# Designing a minibinder against the PriA ATP-binding domain

PriA is a bacterial helicase that helps restart stalled DNA replication. The target here is its ATP-binding domain from Neisseria gonorrhoeae.

Target sequence: QTALGRFRSFLLYGITGSGKTEVYFDAMAKVLAQGRQVLFLLPEINLTPQLLKRVENRFADVPTAVLHSRMAAGRRTQDYLRAMLGQAKLVIGTRLAVFTPLPDVGLIVVDEEHDGSFKQDNELRYHARDLAVWRAKQGGCPVVLGSATPSLESWHKAQSGAYRLLQL

Starting binder, 81 residues: SEDDIKYEIIFGDNPEEAKKYLEEEGPKPKPLPSVDKLDEDWRMALVLFYDKDDNLIRYVFILFDENGKVIGVYSQPIELQ

Folding the sequences together gives this model.
């Protein structure tokens, strides 16, 4: 939270129900109040109407883009463009949303960072979590990786000091 | 080298136009249109580029107007390693 405006990687470790979402939303609210953009990544199965309602309730006046795999092509194009032009300030999405160009990104959040759905493992490979960290470094903003069951890679980086561990 | 670079069109309604554009112009950026309102008939393609070792090295968004003409290209090199 104190690292707003500069690149820093955090691992937010806490069991389900420990308040991870409220920590995300508090950090997101601060960045959005500055007029900067937030990228919030989560697995497709977790992008639910319940979550979107919570977002709407907390961030009612924030222009928001939602990017997931089952969008109509026209809506997908519109939401990507709104984000790319800086019109959408909160960008919520699944794995492919990690590619969304954001002219003024101030925070990237990856919920369930350990989830296998962030890894494209077919013919050509990438891992959305790794891209999110790279994007935050390029944009000079914090990235928060949250999990109740951190990946071995992320846990190792927290133990070595590359990520700052935040335990709930 | 360019001969060792592969790409994959991840989504887009205009895959043949995206392929033709990339063959003719490459992944060269083209400014997005300056618009007050977004046209509902515009479409996008997302294209990922990989080196010979299958490392992701670039991602590209191609914006098409209602006639399939390319009107903008965002192109971002990636240096993960």
């Amino acid at each position: 939270q104190t690292a707003l405006g500069r690149f820093r990687s955090f691992l937010l470790y806490g069991i389900t129900g420990s308040g991870k979402t409220e920590v995300y939303f508090d950090a997101m609210a601060k960045v959005l109040a500055q007029g900067r953009q937030v990228l919030f990544l989560l697995p497709e199965i977790n992008l639910t109407p319940q979550l979107l309602k919570r977002v709407e309730n907390r961030f009612a006046d924030v222009p928001t883009a939602v990017l997931h795999s089952r969008m109509a092509a026209g809506r997908r194009t519109q939401d990507y463009l709104r984000a790319m032009l800086g019109q959408a300030k909160l960008v919520i999405g699944t794995r492919l949303a990690v590619f969304t160009p954001l002219p003024d990104v101030g925070l990237i959040v990856v919920d369930e960072e350990h989830d296998g759905s962030f890894k494209q493992d077919n013919e050509l490979r990438y891992h959305a979590r790794d891209l999110a960290v790279w994007r935050a470094k390029q944009g000079g903003c914090p990235v928060v990786l949250g999990s109740a069951t951190p990946s071995l890679e992320s846990w190792h980086k927290a133990q070595s000091g590359a990520y700052r561990l935040l335990q709930l | 080298s360019e001969d060792d670079i592969k790409y994959e069109i991840i989504f887009g309604d205009n895959p043949e136009e995206a392929k033709k554009y990339l063959e003719e112009e490459g992944p060269k950026p083209k400014p997005l249109p300056s618009v007050d309102k977004l046209d509902e008939d515009w479409r996008m393609a997302l294209v990922l580029f990989y080196d010979k070792d299958d490392n992701l090295i670039r991602y590209v968004f191609i914006l098409f107007d209602e006639n399939g003409k390319v009107i903008g290209v965002y192109s971002q090199p990636i240096e993960l390693q």

The site is largely helical. It includes the target's stretch from Ala73 to Gln87, along with Leu96, Phe99, Pro101, and residues around Arg125 and Trp134. All structures and effects on binding come from a computer model, and none is measured.

Each design is compared with the parent, the best binder so far, which is replaced only when a design improves on it. Mutated residues belong to the binder, and the residues they contact belong to the target.

## The first strand and nearby loops

Design 1 makes p.Lys6Asp in the first strand, where the lysine only grazes Leu124. Is binding tighter, looser or the same?

Prediction: Looser. Asp6 forms a salt bridge with Arg125, but binder Tyr50 loses contact with Leu124. An exposed charge pair may be worth too little to offset such a shift.

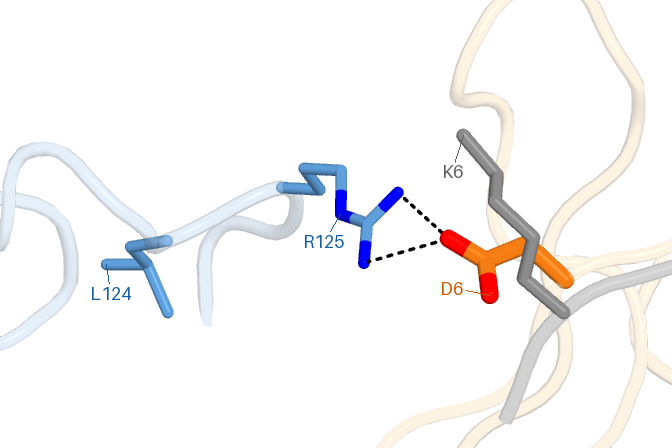
The p.Lys6Asp mutation beside target Leu124 and Arg125, with the old side chain gray, the new one orange and target residues blue. Throughout, dashed lines are the polar contacts of just the one model drawn; the text goes by what most predictions agree on, which may be fewer bonds.

Design 2 makes p.Val35Ile at a loop position with no steady target contact. Is binding lower or higher?

Prediction: Neither; it is essentially the same. The longer isoleucine reaches Leu85 and Gln87, but these peripheral contacts seem to add little.

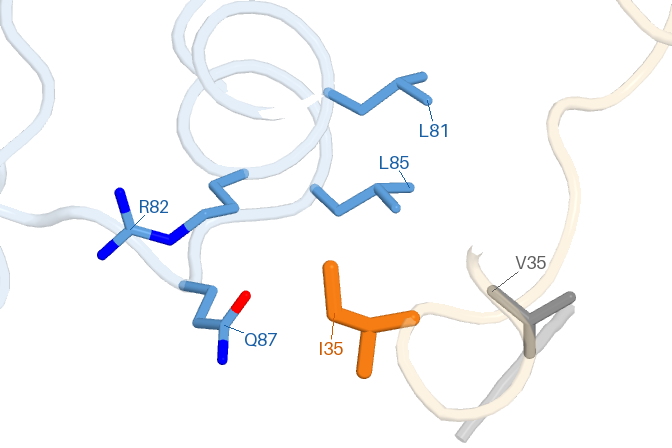
The p.Val35Ile mutation near target Leu81, Arg82, Leu85 and Gln87, with the old binder laid onto the new pose.

Design 3 makes p.Ile5Leu at another loop position without a lasting contact. Gain, loss or no change?

Prediction: No change. Leucine also stays clear of the target, so the interface probably has little to register.

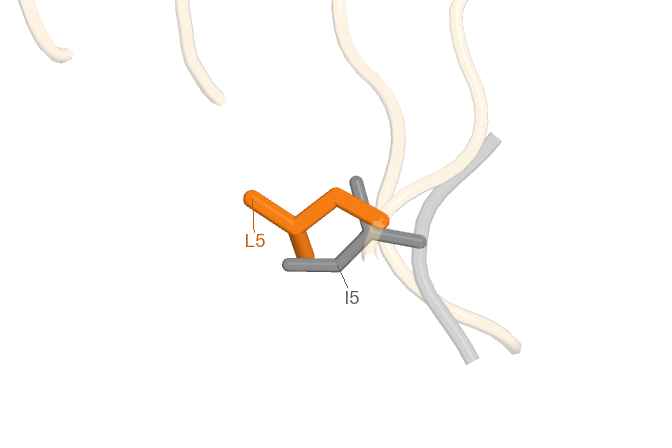
The p.Ile5Leu mutation, with no target residue close enough to draw.

Design 4 makes p.Phe11Leu, replacing a first-strand ring that rests against Arg76, Tyr80 and Leu96. Does it bind more strongly than the parent?

Prediction: No; it roughly matches the parent. Leucine gives up Tyr80 but keeps Arg76 and Leu96, suggesting that a smaller hydrophobic group suffices.

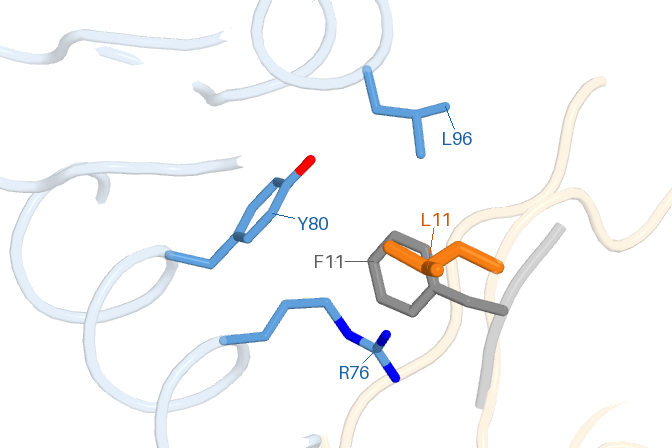
The p.Phe11Leu mutation among target Arg76, Tyr80 and Leu96.

## The sheet face and the tail

Design 5 makes p.Glu79Leu in the C-terminal tail, where the glutamate's backbone hydrogen-bonds to Trp134. Does the modelled complex tighten or loosen?

Prediction: Neither; it is about unchanged. Leu79 only brushes Trp134, and binder Ile78 loses Leu131, while binder Lys6 settles against Leu124. The hydrogen bond appears dispensable.

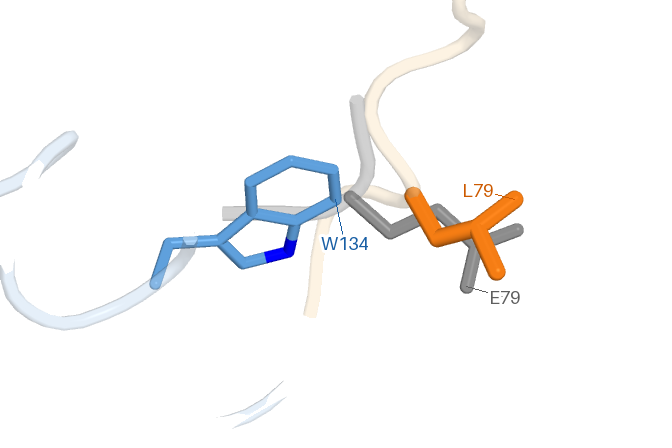
The p.Glu79Leu mutation next to target Trp134.

Design 6 combines p.Arg43Gly, p.Met44Gln, p.Leu46Met and p.Tyr50Leu along the second strand. Arg43 touches Ala73 and Gly74, Leu46 touches Phe99, and Tyr50 meets Leu124 and Arg125. Met44 lies against Thr77, Tyr80, Leu81 and Met84, with a backbone hydrogen bond to Thr77. How does this variant fare against the parent?

Prediction: It fares far worse. Gln44 hydrogen-bonds to Thr77 but abandons the other residues, and Met46 trades Phe99 for Tyr80. Gly43 hardly reaches the target, and Leu50 keeps only Leu124. Lost hydrophobic packing is a likely cause, though no single mutation can be blamed.

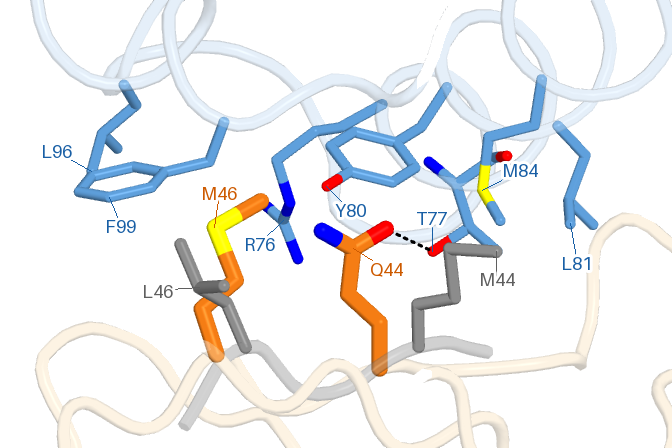
The p.Met44Gln and p.Leu46Met mutations facing target Thr77, Tyr80, Leu81, Met84 and Phe99.

Design 7 makes p.Glu79Asn at the tail position whose backbone bonds to Trp134. What is the verdict: tighter, looser or the same?

Prediction: About the same. Asparagine keeps the bond, which needs no particular side chain.

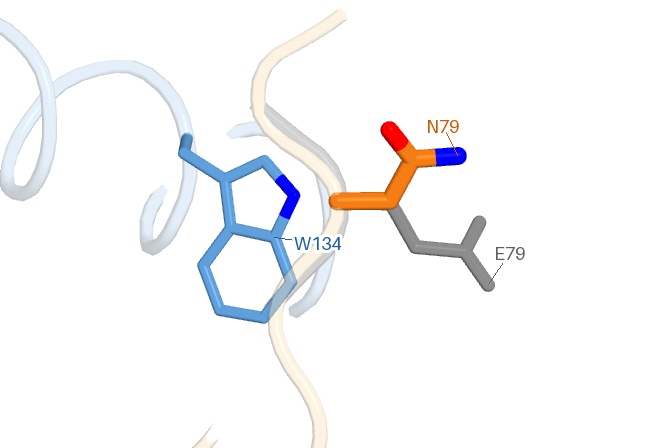
The p.Glu79Asn mutation beside target Trp134.

Design 8 makes p.Phe61Glu in the third strand, where the ring nestles among Tyr80, Phe99 and Pro101. Does binding end up lower or higher?

Prediction: Lower. Glu61 hydrogen-bonds to Tyr80 and touches Met84 and Pro101, but loses Phe99. Binder Met44 also loses its backbone bond to Thr77. A carboxylate is costly to strip of water and probably fills this nonpolar patch poorly.

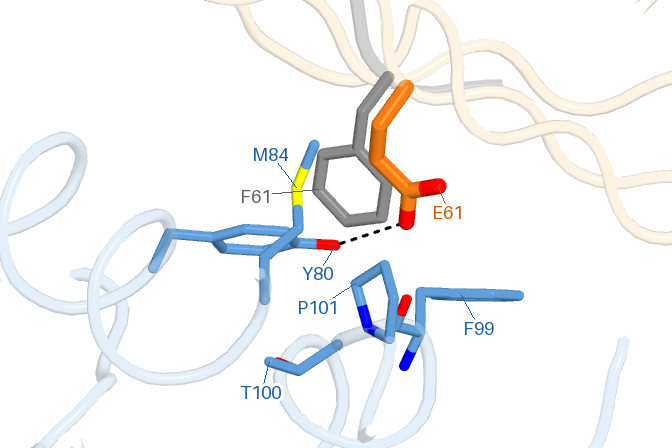
The p.Phe61Glu mutation among target Tyr80, Met84, Phe99 and Pro101.

Design 9 combines p.Glu8Ala, p.Asp39Glu, p.Phe61Gly and p.Glu79Asp. Glu8 skims Leu124, Phe61 sits among Tyr80, Phe99 and Pro101, and Asp39 and Glu79 make backbone hydrogen bonds to Gln78 and Trp134, respectively. Gain, loss or no change?

Prediction: Loss. Ala8 has no steady contact and Glu39 loses its bond, while Asp79 keeps the one to Trp134. Gly61 scarcely meets Tyr80, and binder Phe11 leaves Arg76 and Leu96. Removing the ring at 61 plausibly contributes, but its effect is not isolated.

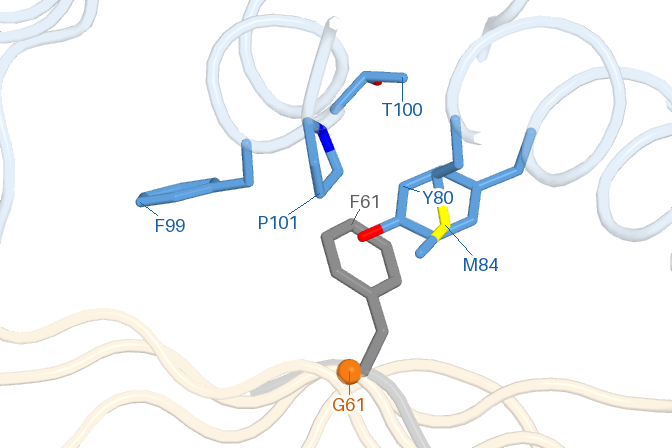
The p.Phe61Gly mutation opposite target Tyr80, Phe99 and Pro101.

Design 10 combines p.Leu32Pro, p.Leu48Arg, p.Tyr59Phe and p.Leu80Phe. Leu32 lightly touches Met84 and Leu85, Leu48 contacts Phe99 and Tyr126, Tyr59 contacts Phe99, and Leu80 lies on Leu131 and Trp134. Does stronger binding result?

Prediction: No, binding weakens greatly. The model cannot place this binder reliably, so contacts offer no explanation. A charge at 48, facing aromatic rings, is one possible cause.

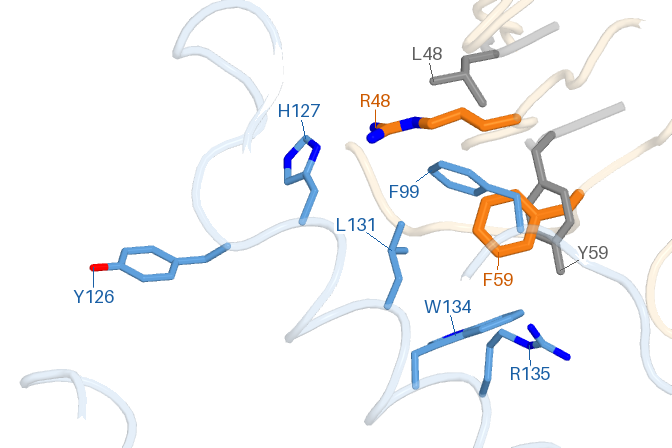
The p.Tyr59Phe and p.Leu48Arg mutations, with target Phe99, Tyr126, Leu131 and Trp134.

## Around the target's Thr77 helix and Trp134

Design 11 combines p.Val35Ile, p.Leu38Phe, p.Met44Ile and p.Leu63Ile. Val35 has no steady partner, Leu38 touches Gln78 and Leu81, Met44 spans Thr77, Tyr80, Leu81 and Met84, and Leu63 touches Leu81. In the model, does the complex tighten or loosen?

Prediction: It tightens, and this design becomes the parent. Ile35 reaches Leu81, Arg82 and Gln87, Phe38 covers Thr77 and Gln78, and Ile63 retains Leu81. Ile44 lies against Arg76, Thr77 and Tyr80, keeping the backbone bond to Thr77. Binder Leu32 and Pro33 also engage the helix, and binder Trp42 adds a backbone bond to Thr77.

The group seems to fit the helix more closely while staying hydrophobic. Since p.Val35Ile alone changes little, the gain probably needs at least one of the other mutations.

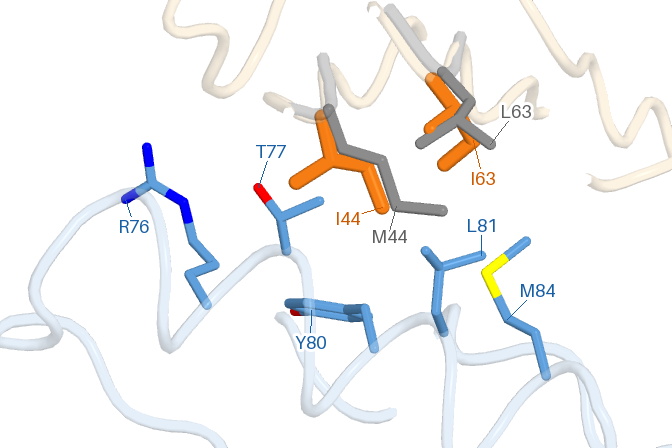
The p.Met44Ile and p.Leu63Ile mutations against target Arg76, Thr77, Tyr80 and Leu81.

Design 12 makes p.Glu79Asn in the new parent, where the glutamate only grazes Trp134. How does it fare by comparison?

Prediction: About equally. Asn79 restores the backbone hydrogen bond to Trp134, again suggesting that this bond counts for little.

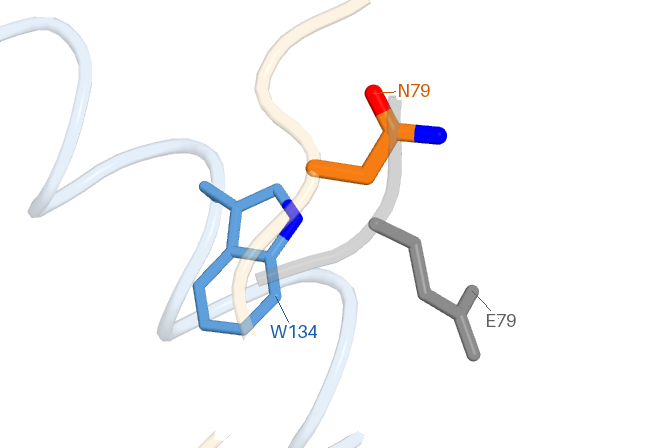
The p.Glu79Asn mutation near target Trp134.

Design 13 combines p.Ile10Val, p.Ile44Asn, p.Phe61Leu and p.Gln76Tyr. Ile10 touches Leu96 and Leu124, Ile44 meets Arg76, Thr77 and Tyr80, and Gln76 rests on Trp134. Phe61 now contacts Tyr80, Met84, Phe99, Thr100 and Pro101. Tighter, looser or the same?

Prediction: Much looser. Asn44 hydrogen-bonds to Arg76 and Thr77 but leaves Tyr80, and Leu61 holds only Tyr80 and Met84. Val10 loses Leu124, while Tyr76 stays on Trp134. The causes cannot be separated, but the new polar bonds apparently fail to replace the lost packing.

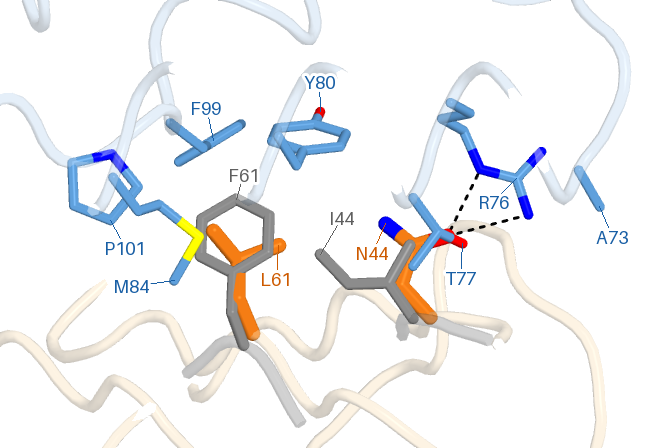
The p.Ile44Asn and p.Phe61Leu mutations with target Arg76, Thr77, Tyr80, Met84 and Phe99.

Design 14 combines p.Arg43Lys, p.Leu46Arg, p.Pro77Leu and p.Glu79Ser. Arg43 touches Ala73, Leu46 touches Phe99, and Pro77 and Glu79 skim Trp134. Is binding lower or higher?

Prediction: Far lower. Arg46 leaves Phe99, hydrogen-bonds to Tyr80 and brings its positive charge close to target Arg76. Lys43 loses Ala73, Leu77 remains marginal, and Ser79 bonds to Trp134 through its backbone. Binder Ile10 and Phe11 also shed contacts. Repulsion and disrupted packing around 46 are plausible causes, though not tested separately.

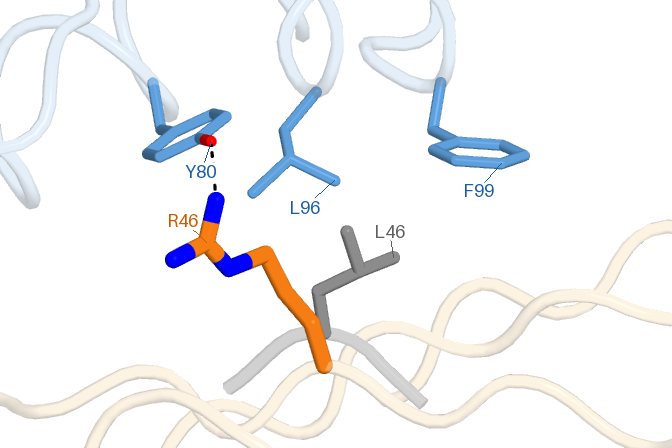
The p.Leu46Arg mutation among target Tyr80, Leu96 and Phe99.

Design 15 makes p.Asp13Glu in the loop after the first strand, where the aspartate forms a salt bridge with Arg76. Gain, loss or no change?

Prediction: Gain, and this design becomes the parent. Glu13 keeps the salt bridge and also rests against Ala73. Its extra methylene probably supplies the reach to do both.

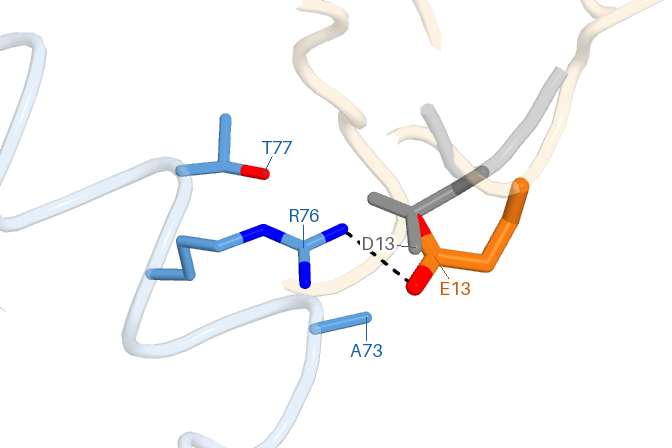
The p.Asp13Glu mutation beside target Ala73, Arg76 and Thr77.

Design 16 makes p.Glu79Asn in this parent, where the glutamate's backbone again bonds to Trp134. Does it bring stronger binding?

Prediction: No; binding stays level with the parent. The bond persists, and the negative charge at 79 seems unnecessary.

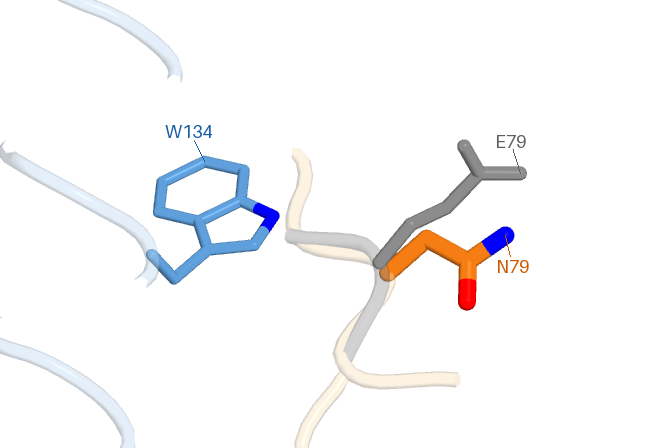
The p.Glu79Asn mutation alongside target Trp134.

Design 17 combines p.Phe38Val, p.Tyr50Leu, p.Phe61Asp and p.Pro77Ile. Phe38 covers Thr77 and Gln78, Tyr50 touches Arg125, Phe61 spans the patch from Tyr80 to Pro101, and Pro77 brushes Trp134. Does the modelled complex tighten or loosen?

Prediction: It loosens greatly. Asp61 hydrogen-bonds to Tyr80 but loses Phe99 and Thr100. Val38 shifts to Leu81 and Arg82, Leu50 shifts to Leu124, and Ile77 stays marginal. Binder Glu13 loses both Ala73 and its salt bridge. The acid at 61 recalls design 8, although the other mutations may share responsibility.

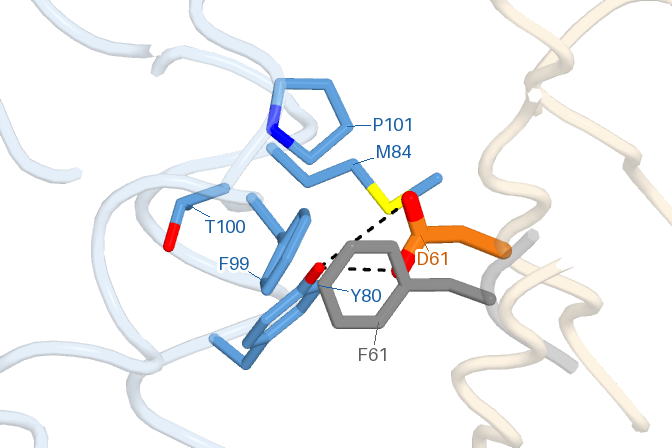
The p.Phe61Asp mutation facing target Tyr80, Met84, Phe99 and Pro101.

## What the target wants from a binder

The best overall is design 15, carrying p.Asp13Glu, p.Val35Ile, p.Leu38Phe, p.Met44Ile and p.Leu63Ile. It is predicted to bind far better than the starting binder, with a confidently modelled interface.

Final sequence: SEDDIKYEIIFGENPEEAKKYLEEEGPKPKPLPSIDKFDEDWRIALVLFYDKDDNLIRYVFIIFDENGKVIGVYSQPIELQ

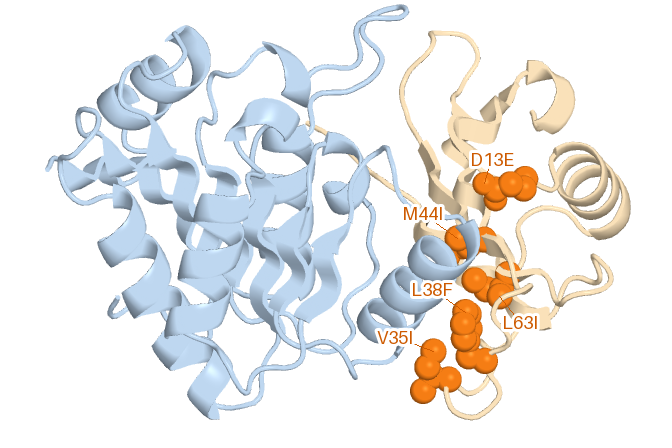
The whole final complex, with the target pale blue, the binder pale orange and side chains that differ from the start as orange spheres.

The predictions favor a hydrophobic sheet face over target Tyr80, Met84, Phe99 and Pro101. Binder Phe61 has the clearest support, since every replacement tried loses Phe99 and occurs in a design predicted to bind more weakly. Leucines at binder 46 and 48 also cover Phe99, though they are varied only in combinations.

Along the target's Thr77 helix, the model prefers binder Ile35, Phe38, Ile44 and Ile63 as a set, with glutamate at 13 to reach both Ala73 and Arg76. Binder Ile78 and Leu80 provide nonpolar cover for target Leu131 and Trp134. Binder position 79 tolerates leucine or asparagine, and positions 5 and 11 accept leucine.

The predictions argue against acidic or smaller residues at binder 61 and against aspartate at 6. Less directly, they disfavor polar residues at 44 and arginine at 46 or 48. On this surface, a new hydrogen bond or salt bridge is not expected to pay for lost hydrophobic packing.